Mutations in a minibinder against a Dysgonomonas GIN domain protein

The target is a putative auto-transporter adhesin head GIN domain-containing protein from Dysgonomonas.

Target sequence: MRNIFTLILIILSLIMTQAQSSFRQLSLSGFKVNLTPSETPSIHLDDSVGIERVVEDGILEIRVLDQTGRVPKSEITIYTDQLNYLSLHNCQLEMASPIIADSLTIVTASSFGTLKINSDYLSVNIGAGSNFKIEGETKFYDCAVGAGSTLQSKNLLAEKATVNAMGYSNLSLNAKEIIKSKVENTNVKNYYE

Starting binder sequence: DRRRYDARLRTFRNARGRRVLVTQAYDFDRGTYEFMYRSPDGEVVFATSPDGTDPRVERLLRR

Here is the predicted structure of the unmutated complex.
């Protein structure tokens, strides 16, 4: 009797642990974020007090509950090479090494930092007063910048790009071909030579 | 350096229960809200609203 319940609990615990360690979609709020490529995904928090953690719609959400001040103070380190979705709210992103991915989608609000990536597809929504630099290479660059944001991606070598830039923003990119463009009240410069 | 926007990332659920992420910012200089989101068909939508509502966001949530 006890051995059967113990096995069930162990199996359930292993399943829950596997889900956390195999995350592909991540949403972070209120962190200094260190994102590091790794074949063994893991998440490191210095202190978990005042931090909410929930999975919703297959997205692992981690949020600082008390976000006072302009600069995030809580640190989180994300080890992964499997990420295909990243949402940042009130975050600072730092990377020492590029992520290599087939596809990545990034959505930001009130965030800043640098993304380093080599991918086949990169989709970004840089919004709500965000300030980002993106470096690396991609085949298809789908960029959207709005609501007073700055996106500096002249060091992101793109073969093809789609541009959506509005809301008194600033966008720089480096694309061999811009296949679609919608620009309003925003400075856009393509550095491709 | 002076903040022009008060910004947040908003989450809505559409009629099928899927999450739709909307960046919302209040532009203090213009006195209006600005929205940016990606529709289910992949189109990037920008909108402004004086009261923080947007019929296009509401239609998205119904799809």
């Amino acid at each position: 009797m006890r051995n059967i319940f113990t096995l069930i609990l162990i199996i359930l615990s292993l399943i829950m642990t596997q889900a956390q360690s195999s995350f592909r979609q991540l949403s972070l709020s209120g962190f200094k974020v260190n994102l590091t490529p790794s074949e063994t995904p893991s998440i490191h928090l210095d202190d978990s007090v005042g931090i909410e953690r929930v999975v919703e719609d297959g997205i692992l959400e981690i949020r600082v509950l008390d976000q006072t001040g302009r600069v995030p103070k809580s640190e989180i380190t994300i080890y992964t090479d499997q990420l295909n979705y990243l949402s940042l709210h009130n975050c600072q992103l730092e990377m020492a090494s590029p992520i290599i991915a087939d596809s990545l989608t990034i959505v930001t609000a009130s965030s800043f930092g640098t993304l380093k990536i080599n991918s086949d597809y990169l989709s970004v929504n840089i919004g709500a007063g965000s300030n980002f630099k993106i470096e690396g290479e991609t085949k298809f660059y789908d960029c959207a910048v709005g609501a007073g944001s700055t996106l500096q991606s002249k060091n992101l070598l793109a073969e093809k790009a789609t541009v959506n830039a509005m809301g008194y923003s600033n966008l720089s990119l480096n694309a061999k071909e811009i296949i679609k463009s919608k620009v309003e009240n925003t400075n856009v410069k393509n550095y491709y030579e | 350096d002076r903040r022009r926007y008060d910004a947040r990332l908003r989450t809505f659920r559409n009629a099928r229960g899927r999450r739709v992420l909307v960046t919302q910012a209040y532009d203090f200089d213009r006195g209006t809200y600005e929205f940016m989101y990606r529709s289910p068909d992949g189109e990037v939508v920008f909108a402004t609203s004086p009261d923080g509502t947007d019929p296009r966001v509401e239609r998205l949530l119904r799809r």

All structures are predicted, and whether a mutation strengthens, weakens or maintains binding is decided by calculation rather than measurement.

Trial 1, R13L+R19L, scores about level with the starting design, which remains the baseline. The starting binder cannot be placed reliably on the target. In the variant, L13 on the binder's first strand grazes target D57, and L19 on its second strand rests against target Y85, but these contacts bring no net benefit.

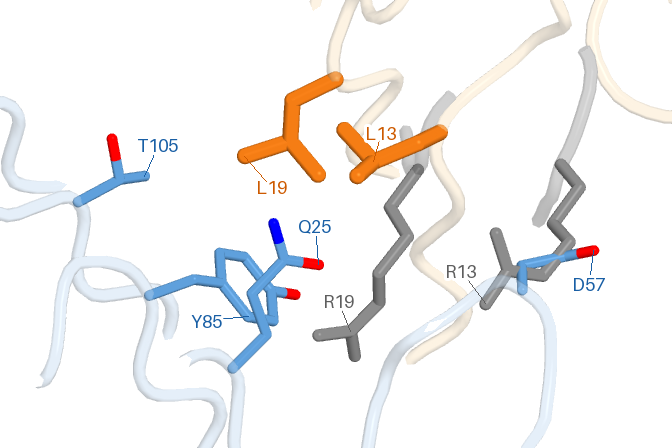
R13L+R19L near target Q25, D57 and Y85, with the old binder laid onto the new pose, old side chains in gray, new ones in orange and target residues in blue. The close-ups each come from a single predicted structure, whose polar contacts are dashed; the text follows the consensus of the predictions, so the two can differ.

Trial 2, L9I, scores far above the baseline and replaces it. The binder now has a defined pose, with I9 in its first strand lying against target V107, T108 and A109. Leucine and isoleucine are equally large and both nonpolar, so shape is the likely cause: a β-branched side chain suits a strand and may fit this patch more closely.

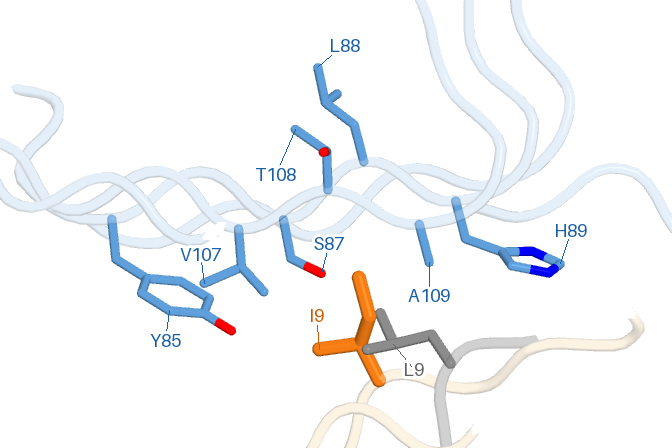
L9I with target H89, V107, T108 and A109.

In trial 3, L21V+M36Q is favored by the calculation and becomes the baseline. On the binder's second strand, L21 contacted target V107 and N125, whereas V21 contacts Y85 and V107. On the third, M36 lay against target N125, A144 and V145. Q36 stays against N125 and hydrogen bonds to it and to the I126 backbone, while binder R38 gives up its bond to N125. An amide plausibly suits these polar groups better than methionine, although neither mutation is tested alone.

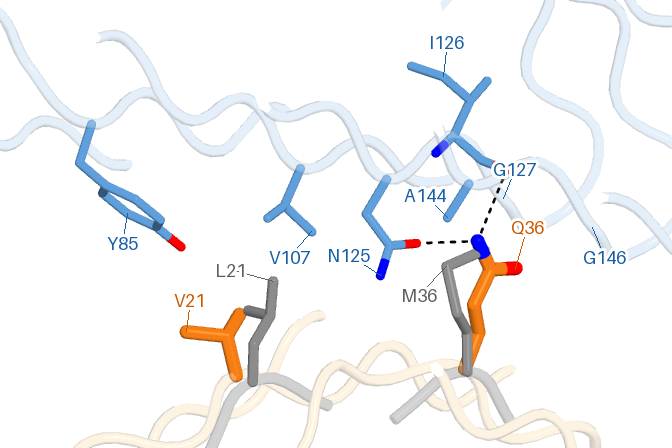
L21V+M36Q with target Y85, V107, N125 and I126.

Trial 4, R3F+Y5F+R19Y, is strongly disfavored, and no reliable pose remains. In the baseline, binder R3 hydrogen bonds to the target's G69 backbone. Binder Y5 covers target A128, G129 and A147 and bonds to the A147 backbone. Binder R19 forms a salt bridge with target D57, bonds to its backbone and to Q25, and leans on I59. Each replacement strips away polar groups, which may explain the result without showing which loss matters most.

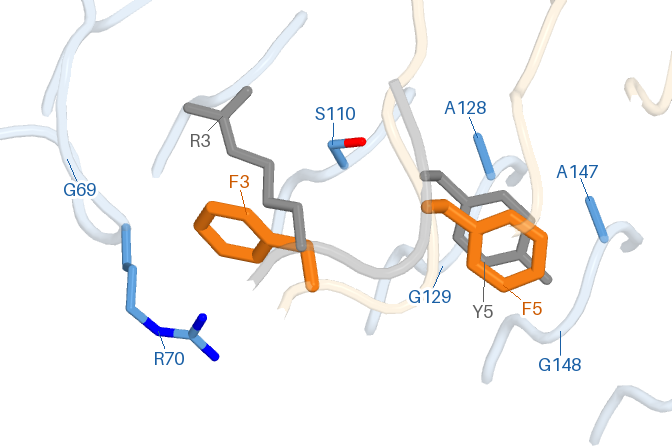
R3F and Y5F with target G69, R70, A128, G129 and A147.

Trial 5, R8Y+Q36I, scores far below the baseline. Binder R8 only brushed target H89, and Y8 finds no lasting partner. Binder I36 touches target G146 but cannot make the glutamine's hydrogen bonds to N125 and I126, and binder R38 resumes bonding to N125. Position 36 gives up more at the interface and is the likelier source of the decline.

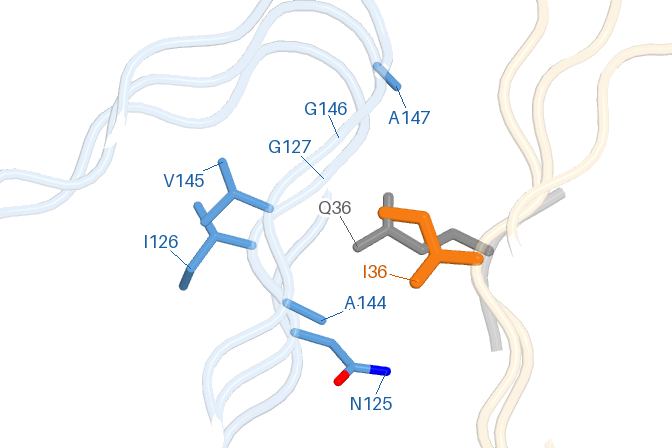
Q36I with target N125, I126 and G146.

In trial 6, I9H+T23H is also heavily disfavored. Binder H9 leaves the target's V107–A109 patch to hydrogen bond with S27 and E61. On the second strand, H23 bonds to target Y85 and H89 and contacts V107, where T23 made only glancing contacts. The pose shifts, and although new contacts form elsewhere, binder R3, Y5 and A7 lose interactions with target G69, A147 and H89, respectively. The new bonds apparently cannot make up for displacing the first strand.

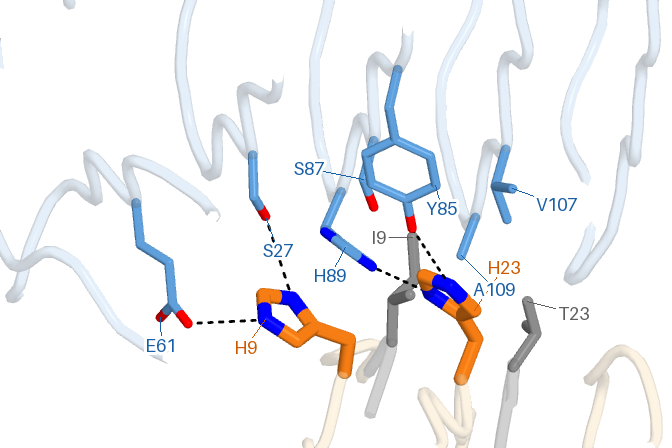
I9H+T23H with target S27, E61, Y85, H89 and V107.

Trial 7, R3E, scores below the baseline. Binder R3, in the N-terminal loop, hydrogen bonded to the target's G69 backbone, while E3 merely grazes target R70. Glutamate cannot donate to a backbone carbonyl as arginine can, which may account for the cost. The nearby positive charge of R70 yields no salt bridge in return.

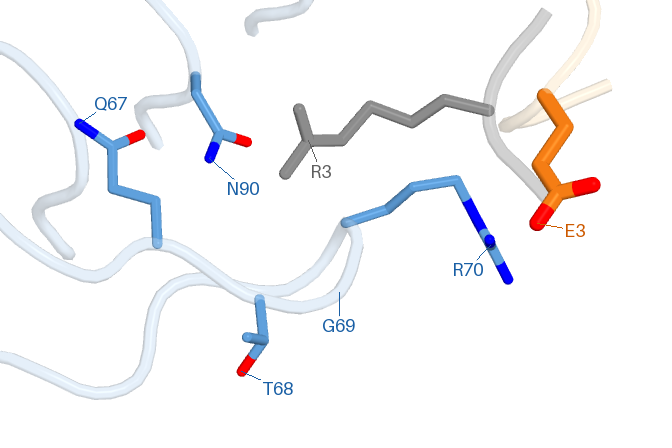
R3E with target G69 and R70.

The calculation disfavors trial 8, D1W+Y5V+T23Q. Binder D1 was only just in reach of target R70, and W1 has no persistent contact. Binder V5 skims target S110 and A128, giving up the tyrosine's broad contact and its bond to A147. Binder Q23 does engage, touching target V107 and hydrogen bonding to N125 and the T108 and N125 backbones. Meanwhile, binder R3 loses target G69 and binder V21 loses target Y85. These losses seem to outweigh the gains, so Q23 itself cannot be judged.

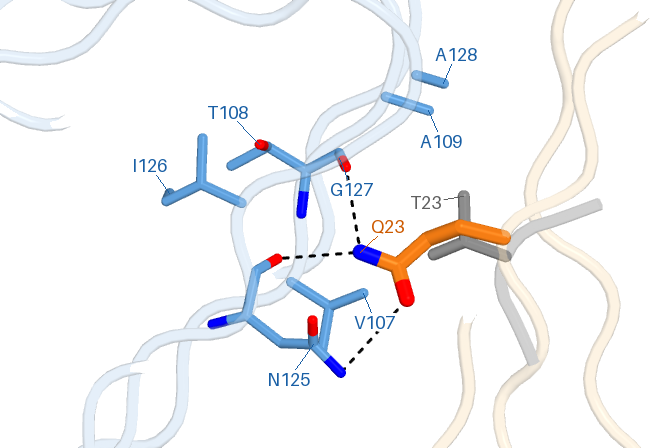
T23Q with target V107, T108 and N125.

Trial 9, I9K+Q36H, scores far below the baseline, and the binder can no longer be placed with confidence. Binder K9 brings a flexible, charged chain to a position that faced the largely nonpolar target V107–A109 patch. Binder H36 may lack the reach and geometry to bond to target N125 and I126 as glutamine did. Either could be responsible.

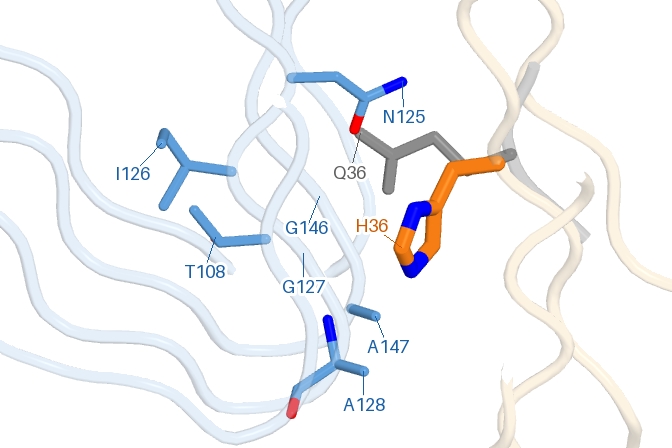
Q36H with target N125, I126 and G127.

Trial 10, R3F+V44T+F46K, is sharply disfavored and likewise leaves the pose undefined. Besides removing the bond from binder R3 to target G69, it alters the binder's fourth strand, where V44 lay against target A144 and N164, and F46 spread over V145, G146, N164 and M166. Making both residues polar probably spoils this packing, though R3F may contribute.

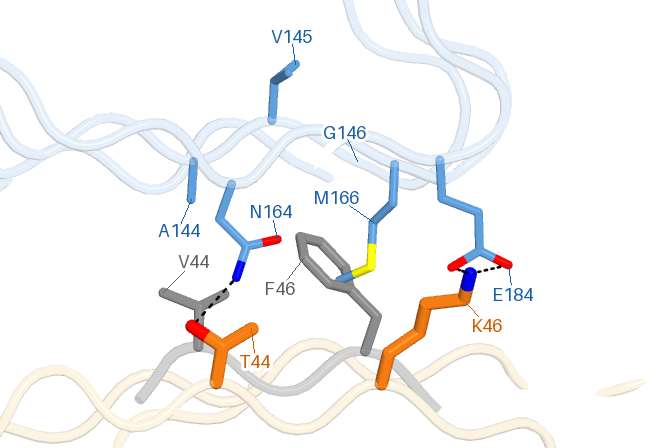
V44T+F46K with target A144, V145, G146, N164 and M166.

Trial 11, A7S+T23I, scores above the baseline and is carried forward. Binder S7 keeps the main-chain hydrogen bond that A7 made to target H89 and adds a bond to S110. Binder I23 settles against target V107, N125 and G127, replacing the loose contacts of T23. Binder Q36 also gains contact with target G146, including a bond to its backbone. A small hydroxyl and a fuller nonpolar side chain appear to extend the existing interface, but their shares cannot be separated.

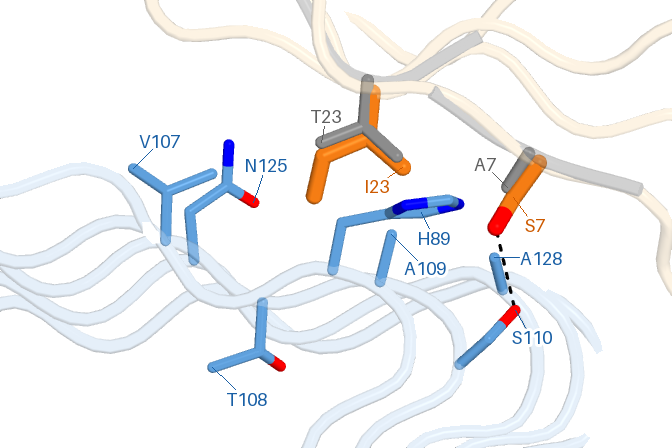
A7S+T23I with target H89, V107, S110 and N125.

Trial 12, R3Y+R8K, scores on a par with the baseline and is not retained. In this baseline, binder R3 only brushes target G69 and R70, so Y3 has no hydrogen bond to forfeit when it lies against R70 instead. Binder K8, like R8, is marginal to target H89. Both positions seem peripheral here.

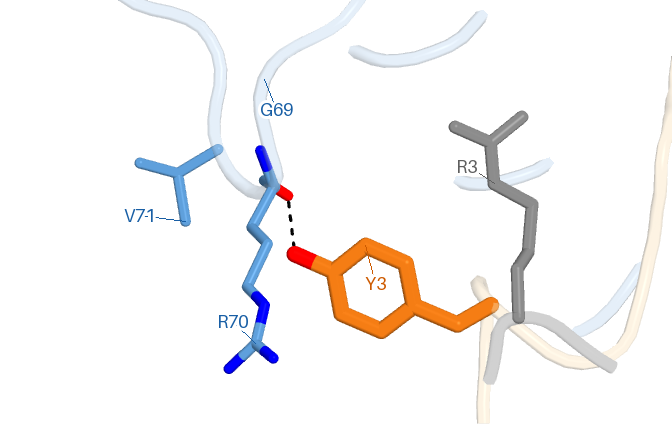
R3Y with target G69, R70 and V71.

Trial 13, T32V+S39T+V57L, is favored and becomes the baseline. Binder positions 32 and 39 lie in the third strand and 57 in the helix, and none contacts the target consistently before or after. Binder F46 gains contact with target G146, while binder Q36 loses its contacts there and binder R30 leaves target Y168. The contacts do not explain the gain. Valine and threonine favor strands and leucine favors helices, so a steadier binder fold is one possibility.

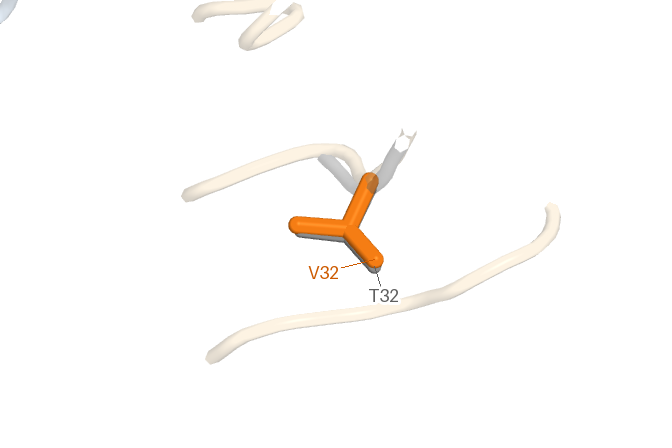
T32V, with no target residue close enough to be drawn.

Trial 14, F46Y, is neither favored nor disfavored, and the baseline stands. The binder's ring keeps target M166 but trades V145, G146 and N164 for A147 and G167. Binder R30, E34 and Q36 gain contacts with target Y168, A147 and G146, respectively, while R13 and Q36 lose close contact with target D57 and N125. The site seems to accept either ring, with no benefit from the hydroxyl.

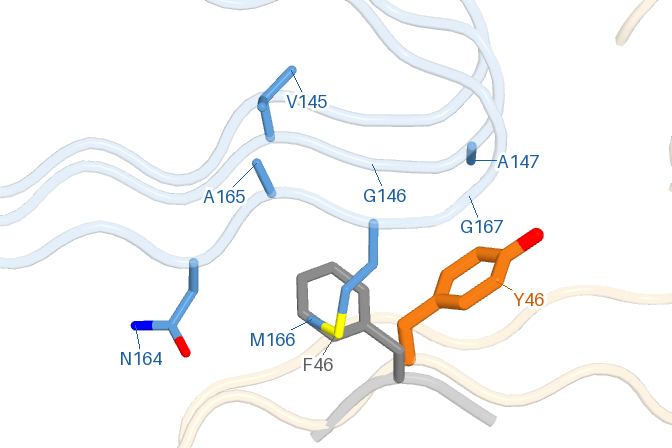
F46Y with target V145, G146, A147, N164, M166 and G167.

Trial 15, Y26F+F46Y, scores about the same as the baseline and is set aside. Binder position 26, on the second strand, stays clear of the target with either side chain. Binder Y46 again contacts target A147, M166 and G167, binder Q36 gains target G146, and binder R13 loses its close contact with target D57. Comparison with trial 14 suggests that Y26F has little effect.

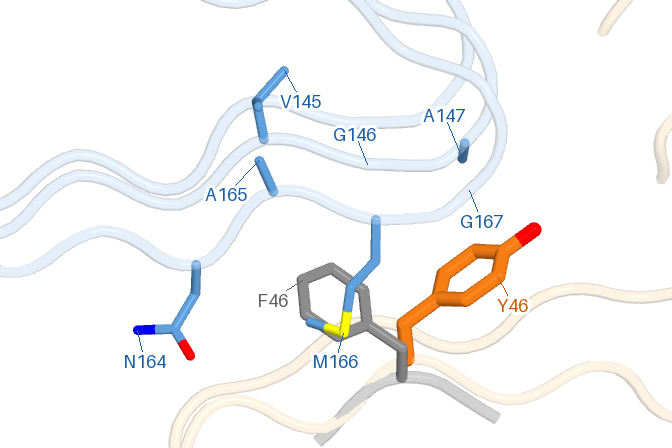
F46Y in the double mutant, with target A147, M166 and G167.

The best design is that of trial 13, which carries A7S+L9I+L21V+T23I+T32V+M36Q+S39T+V57L. It scores far above the start and has a confidently predicted interface.

Final binder sequence: DRRRYDSRIRTFRNARGRRVVVIQAYDFDRGVYEFQYRTPDGEVVFATSPDGTDPRLERLLRR

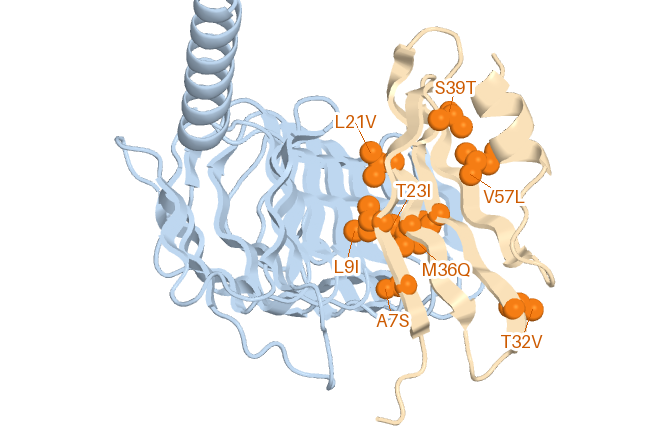
The final complex, with the target in pale blue, the binder in pale orange and side chains that differ from the start as orange spheres.

Against this target, the predictions favor a binder sheet with β-branched, nonpolar side chains around target V107. Binder I9 has the clearest support, and V21 and I23 join it. They also favor a small hydroxyl at binder position 7, bonding to target H89 and S110, and glutamine at 36, bonding to target N125 and the I126 backbone, though both were introduced with other mutations.

Around this center, the modelled interface uses binder Y5 over target A128, G129 and A147, binder A25 against A128, and binder V44 against A144 and N164. An aromatic ring at binder position 46, either phenylalanine or tyrosine, covers target M166. Binder R13 and R19 form salt bridges with target D57, and binder R38 with target D142, although these bridges are never tested singly.

The calculation disfavors glutamate at binder position 3. It also disfavors combinations that put histidine or lysine at 9, replace Y5 or Q36, or introduce threonine at 44 with lysine at 46. New hydrogen bonds are not enough when established contacts are lost, whereas conservative changes away from the interface can improve predicted binding.